Interviewer: How does a binder grip a surface where greasy side chains lie among polar groups and exposed backbone? That is the problem at this site on a bacterial bifunctional deaminase-reductase C-terminal domain-containing protein.

The target is: MKTRIVMVMSADGVIAKSSNHNPTEWTSKEDQELYKKITKEAGVMIFGQSTYDAIGMPLPGRLNIVLTRENRQDIPGTLEHKQGDLKLILEDLAKRGFKLVIIGGGTIVNSRFLEAGLVDELQLTIEPKLFGAGLRLFDQIDVNIDLELIEVVKLNDNTLNLIYKIKKTSNL

The starting nanobody, numbered sequentially rather than by an antibody scheme, is: EVQLVESGGGLVQAGESLRLSCAASGSTDSISISGWYRQPPGKQREGVAAILSPDWILYAESVKGRFAISKANAKNTVYLQMNSLRPEDTAVYYCKVNTPEGIYWGQGTQVTVSS

Predicted complex (target, then binder):
Amino acid sequence: MKTRIVMVMSADGVIAKSSNHNPTEWTSKEDQELYKKITKEAGVMIFGQSTYDAIGMPLPGRLNIVLTRENRQDIPGTLEHKQGDLKLILEDLAKRGFKLVIIGGGTIVNSRFLEAGLVDELQLTIEPKLFGAGLRLFDQIDVNIDLELIEVVKLNDNTLNLIYKIKKTSNL
Amino acid sequence: EVQLVESGGGLVQAGESLRLSCAASGSTDSISISGWYRQPPGKQREGVAAILSPDWILYAESVKGRFAISKANAKNTVYLQMNSLRPEDTAVYYCKVNTPEGIYWGQGTQVTVSS
């Protein structure tokens, strides 16, 4: 089973101008269609609570996992609320037969998975925008990780999608 | 600084239709995601429909094909057309919008569907 962070960002690396700046306000139609396709093909995705609450409903055709400490009602096969050890969550998903798990953000969730050494791939859409300041892909983590470029696709005349493999040490 | 005013709820018979409206005022130029939620008696609030973008609309399975969400940008109004209503659709219906300042909720409007 592989774990992939899937995020869209500006050309200067900003995923949102603020915590309430939703990607659907500024991202291309082609990025949104790719996101729908990838997450449906994976069959499962993990969100932070704030990201899920902004969407407000489970995305159809896939298992939605929300990382939260709040006691919320699950919808069997559609929506699960989880907390605690990220590795145990991924091990459970592997036992359930998932082959690819999408990490759909936000910044804090992306950072937690990366710092735990639980990210295999990074898939980025680069939109033709500059925001200058705002939220980044990760929240102030101190890492130096090499990437291997796997794929580059032009989604439209001005938008790129990149897939990187995260290089791990021999101990991983 | 967004205010939401909901209207269109009421008592109807099964099979009838209602149209809910949610008029937004204040700093409305920045509304991104908008949606309708409902809380049935004795149950938790659940999502009914949401507009994530003009080409990305979500529906709960229980309402798909019967309900339609739409948005009139010129009026800053979000609508929920509810057709072929069933007793199970009885709930308080809430409008929700996302803005740079936060997520805003309406006060709710009661929809009661009698058999």

Designer: It has to cover nonpolar surface without leaving polar groups short of partners. Every structure and effect we discuss comes from computational prediction, not measurement. Each candidate is compared with the reference, the best design so far.

Interviewer: The binder's Tyr59, in CDR2, only grazes target Met57. Would Tyr59His leave binding unaffected?

Designer: Yes, predicted binding is essentially unaffected, so the reference stays. Histidine also just brushes Met57, while binder Ala50 gains contact with that methionine.

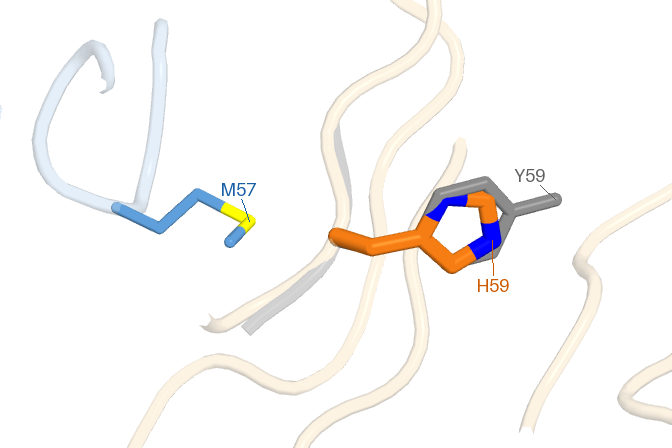
Tyr59His near target Met57, with the old side chain gray, the new one orange and target residues blue. Throughout, dashed lines are the polar contacts of just the one model drawn; only those that persist from model to model count as bonds in the text.

Interviewer: Would you keep or drop Tyr59Phe, at the same glancing contact?

Designer: Either way; modelled binding doesn't shift. Phenylalanine hardly reaches target Met57, and the tyrosine hydroxyl appears dispensable.

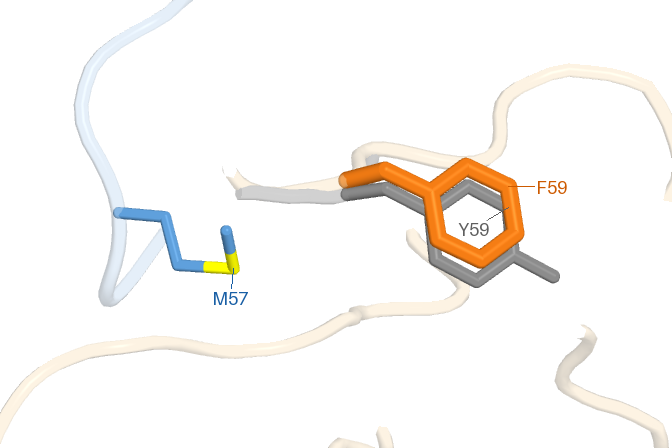
Tyr59Phe beside target Met57.

Interviewer: How does Tyr59Met, which removes that ring, alter recognition?

Designer: Predicted recognition is unchanged. Contact with target Met57 remains marginal, probably too marginal for the side chain to matter. Tyr59 stays.

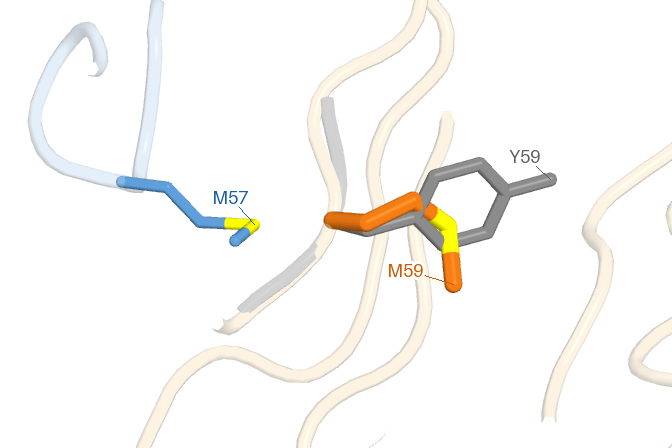
Tyr59Met beside target Met57.

Interviewer: In CDR1, Ile33 rests against target Asn22. What does Ile33Glu do to affinity?

Designer: It sharply reduces predicted affinity. Glutamate hydrogen-bonds to target Asn22 and Thr24, but binder Ser32 loses its bond to Asn22 and other contacts rearrange. Partly burying a charge may cost more than the new bonds repay.

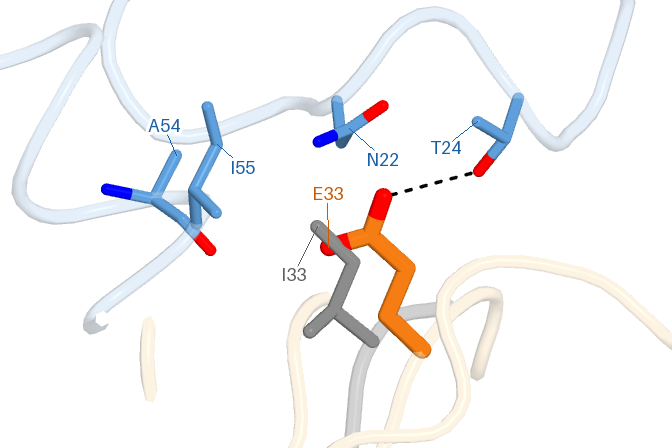
Ile33Glu among target Asn22, Thr24, Ala54 and Ile55.

Interviewer: Leu52, in CDR2, lies against target Ile55, and its backbone hydrogen-bonds to target Thr24. Is binding indifferent to Leu52Ser?

Designer: No, predicted binding drops steeply. No reliable pose emerges, so new contacts can't be read. Serine is probably too small and polar to cover Ile55.

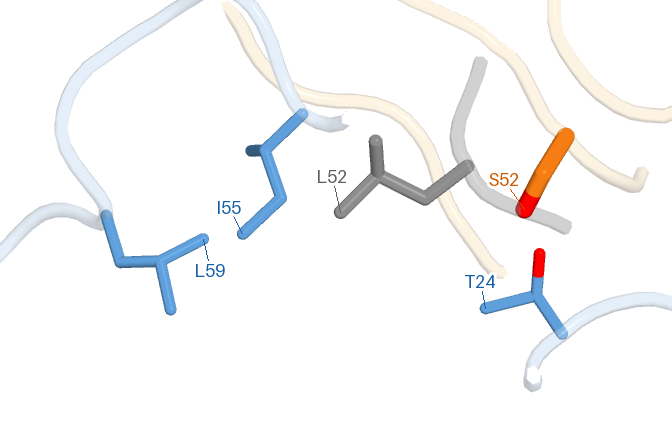
Leu52Ser laid onto the earlier design's pose, with target Thr24, Ile55 and Leu59.

Interviewer: Leu52Asn offers target Ile55 something nearer leucine's size. Keep or drop?

Designer: Drop it; computed binding suffers badly, and the binder's placement is again uncertain. Both polar replacements fare poorly, which suggests that this position needs nonpolar character.

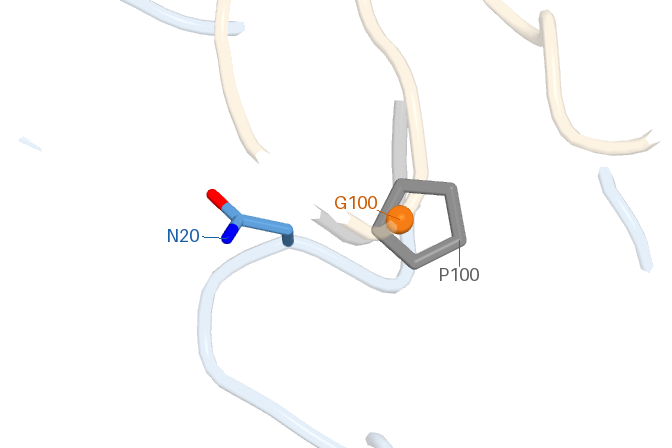
Leu52Asn with target Thr24, Glu25, Ile55 and Leu59.

Interviewer: In CDR3, Asn98 hydrogen-bonds to the backbone of target Ala54. How does Asn98His alter recognition?

Designer: Recognition is predicted to worsen. Histidine leans on Ala54 and bonds to target Asn22 instead, which apparently doesn't make up for the lost backbone bond.

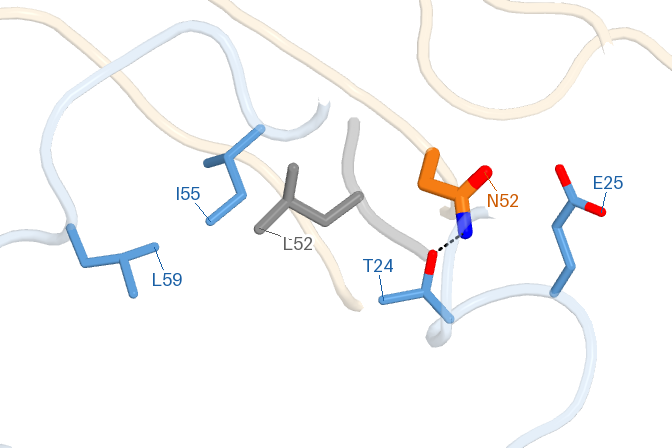
Asn98His with target Asn22 and Ala54.

Interviewer: Trp56, in CDR2, contacts target Thr24, Gln32, Tyr35, Lys36 and Leu59. What does Trp56Gln do to affinity?

Designer: Expected affinity falls a long way. Glutamine hydrogen-bonds to Gln32 but gives up all that packing, and binder Ser32, Ser53 and Asp55 each lose a hydrogen bond. The broad indole ring likely both covers this mostly helical patch and steadies its neighbours.

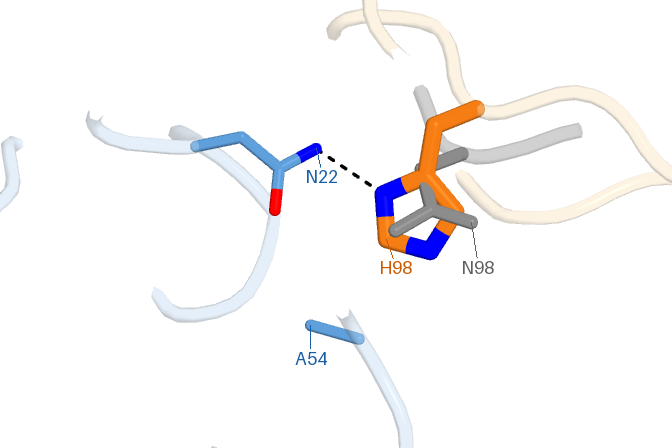
Asn98His is shown with its target neighbours.

Interviewer: What might that ring offer that an amide cannot?

Designer: A rigid, largely nonpolar face that can meet several side chains at once.

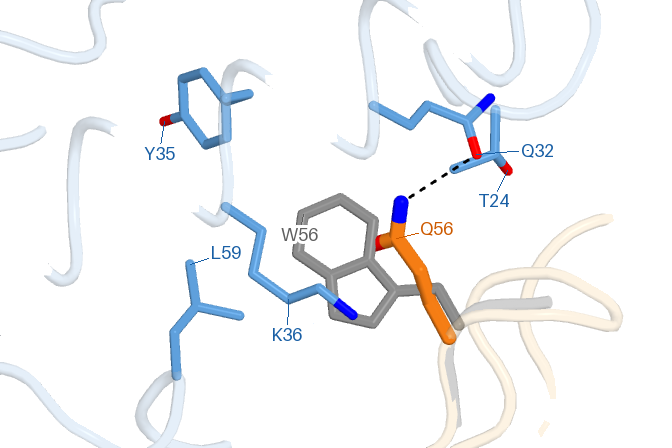
Trp56Gln among target Thr24, Gln32, Tyr35, Lys36 and Leu59.

Interviewer: Ser53, also in CDR2, touches target Thr24 and hydrogen-bonds to target Gln32. Would Ser53Pro leave binding as it is?

Designer: No, modelled binding drops. A backbone bond to Thr24 appears, but the Gln32 bond goes, as do bonds from binder Ser32, Leu52 and Asp55. Proline has no hydroxyl, and its ring may distort the loop.

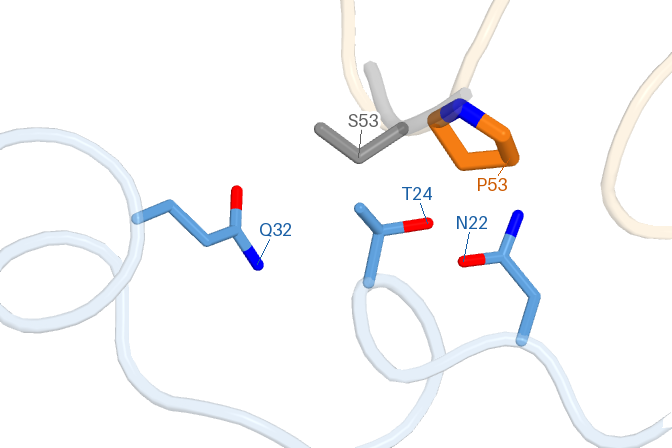
Ser53Pro with target Asn22, Thr24 and Gln32.

Interviewer: The backbone of Pro100, in CDR3, hydrogen-bonds to target Asn20. Would you keep Pro100Gly?

Designer: Either way; predicted binding holds level. Glycine only skims Asn20, so that bond seems to contribute little.

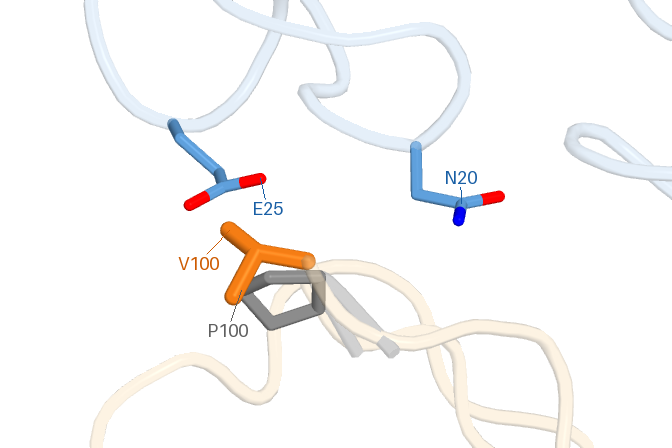
Pro100Val with target Asn20 and Glu25.

Interviewer: And Pro100Val, at the same contact?

Designer: Predicted binding doesn't shift there either, so Pro100 stays. Valine retains the bond to target Asn20, which needs no particular side chain.

Interviewer: Leu58, in CDR2, nestles against the target loop of Met57, Leu59 and Pro60. What does Leu58Tyr do to affinity?

Designer: It greatly reduces computed affinity. Tyrosine still meets target Leu59 and Pro60 but loses Met57, and binder Ser53 loses its bond to target Gln32. The long, flat ring probably fits this loop less well than a compact branched chain.

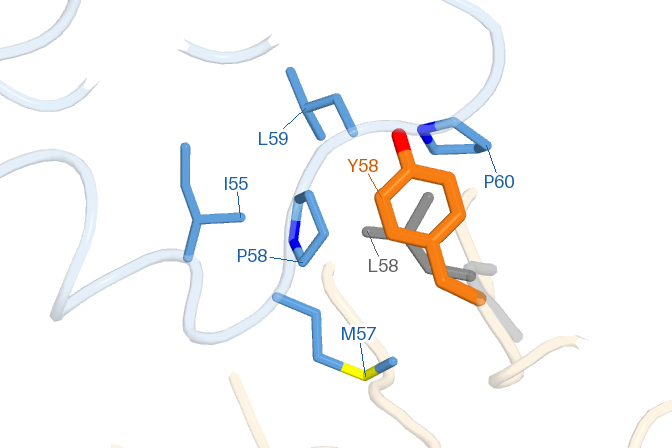
Leu58Tyr with target Ile55, Met57, Pro58, Leu59 and Pro60.

Interviewer: Asn98Gln lengthens the side chain that bonds to target Ala54's backbone. Is binding unaffected?

Designer: No, it is predicted to drop. Glutamine touches Ala54 but bonds to the backbone of target Asn20, while binder Ser53 and Trp56 lose contacts with target Gln32. As with histidine, a larger residue seems to miss the partner that asparagine reaches.

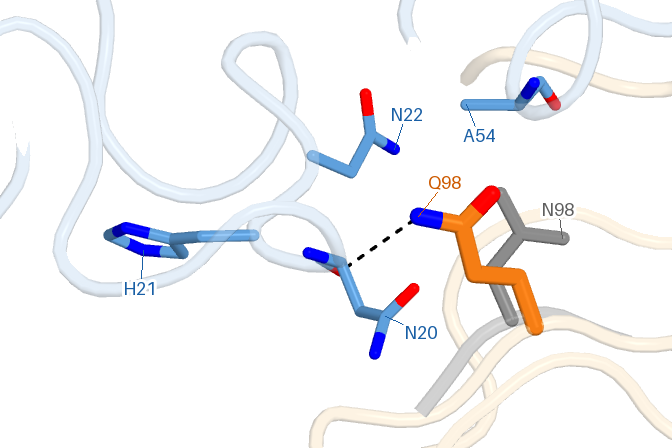
Asn98Gln with target Asn20, His21, Asn22 and Ala54.

Interviewer: Trp56Tyr puts a different aromatic on the helical patch that tryptophan covers. Keep or drop?

Designer: Drop it; modelled binding suffers, though less than with glutamine. Of the original partners, tyrosine keeps only target Lys36. A smaller ring plausibly does part of the indole's job.

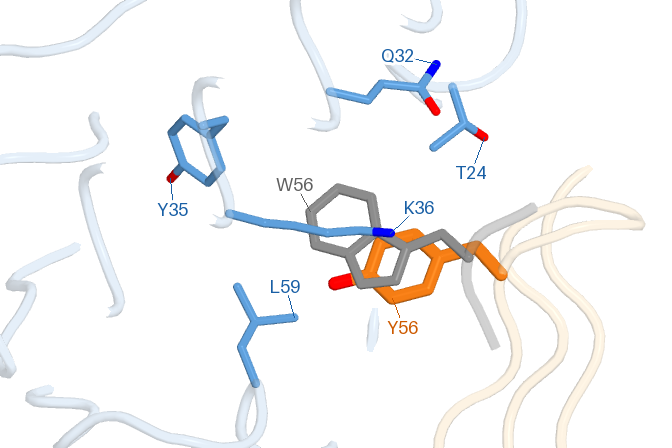
Trp56Tyr among target Thr24, Gln32, Tyr35, Lys36 and Leu59.

Interviewer: Ser32, in CDR1, hydrogen-bonds to target Asn22 and Glu25 and presses against the latter. How does Ser32Gly alter recognition?

Designer: Predicted recognition improves, and this candidate becomes the reference. Glycine scarcely touches Glu25, and binder Ser53 loses its packing against target Thr24, so the contacts don't explain the gain. Extra backbone freedom might let the loop settle more easily.

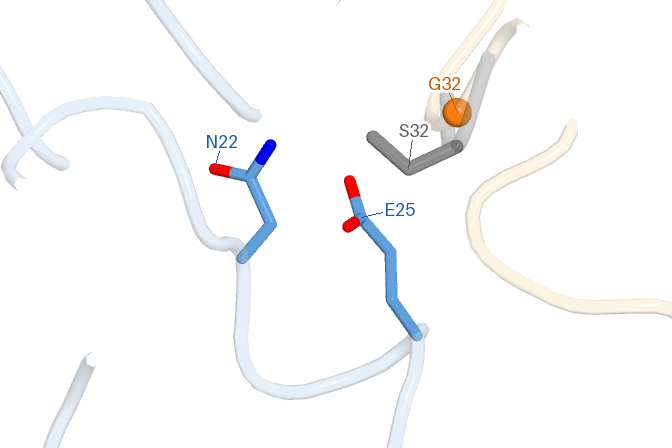
Ser32Gly with target Asn22 and Glu25.

Interviewer: Ala50, in CDR2, makes only faint contact with target Ile55 and Met57. With Gly32 in place, what does Ala50Val do to affinity?

Designer: It raises predicted affinity, so the reference now carries both mutations. Valine sits against Met57, although binder Tyr37 loses contact with that residue and binder Lys96 loses its bond to target Ala54. The two added methyl groups likely fill spare room beside the methionine.

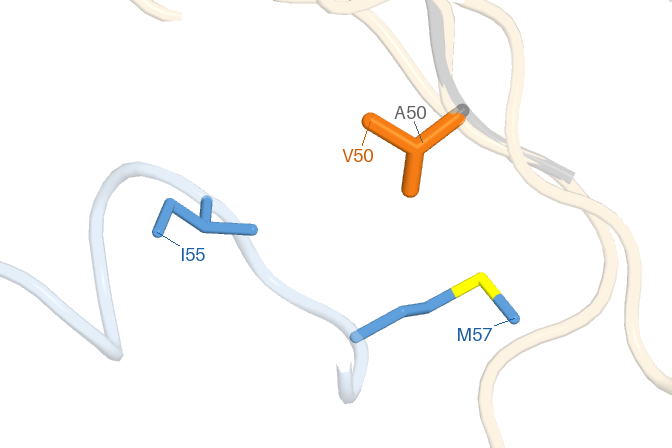
Ala50Val with target Ile55 and Met57.

Interviewer: Back at binder Pro100 and its backbone bond to target Asn20, would Pro100Ser leave binding unaffected?

Designer: Yes, computed binding is about the same, and the reference stands. Serine keeps that bond, again suggesting that the side chain matters little here.

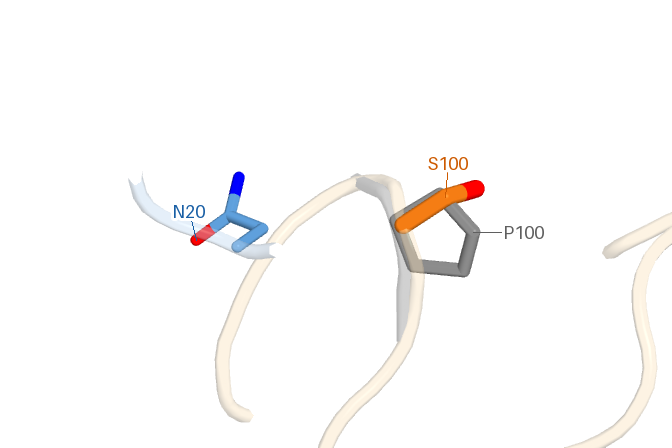
Pro100Ser beside target Asn20.

Interviewer: Which design comes out best overall?

Designer: The one with Ser32Gly and Ala50Val, which is predicted to bind better than the start. Its interface is modelled with confidence and also shows a salt bridge from binder Asp55 to target Lys29.

Its sequence is: EVQLVESGGGLVQAGESLRLSCAASGSTDSIGISGWYRQPPGKQREGVAVILSPDWILYAESVKGRFAISKANAKNTVYLQMNSLRPEDTAVYYCKVNTPEGIYWGQGTQVTVSS

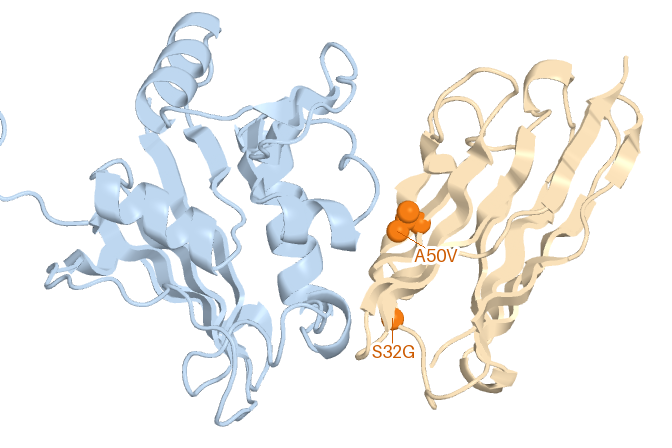
The whole final complex, with the target pale blue, the binder pale orange and the changed side chains, Ser32Gly and Ala50Val, as orange spheres.

Interviewer: So what does this target want from a binder?

Designer: The predictions favor a nonpolar core in CDR2: a broad Trp56 on the patch around target Tyr35, an aliphatic Leu52 on target Ile55, and compact Val50 and Leu58 against target Met57. Around it they favor short polar side chains, with Ser53 reaching target Gln32 and Asn98 the backbone of target Ala54. The binder's Tyr37 and Lys96 also bond to target backbone, though no mutation tests them. In CDR1, glycine is preferred at 32 and isoleucine at 33, while binder positions 59 and 100 tolerate every replacement tried.

They argue against polar residues at binder position 52, a negative charge at 33, proline at 53, smaller residues at 56, tyrosine at 58 and larger side chains at 98. In these models, a new hydrogen bond is a poor trade for well-fitted packing.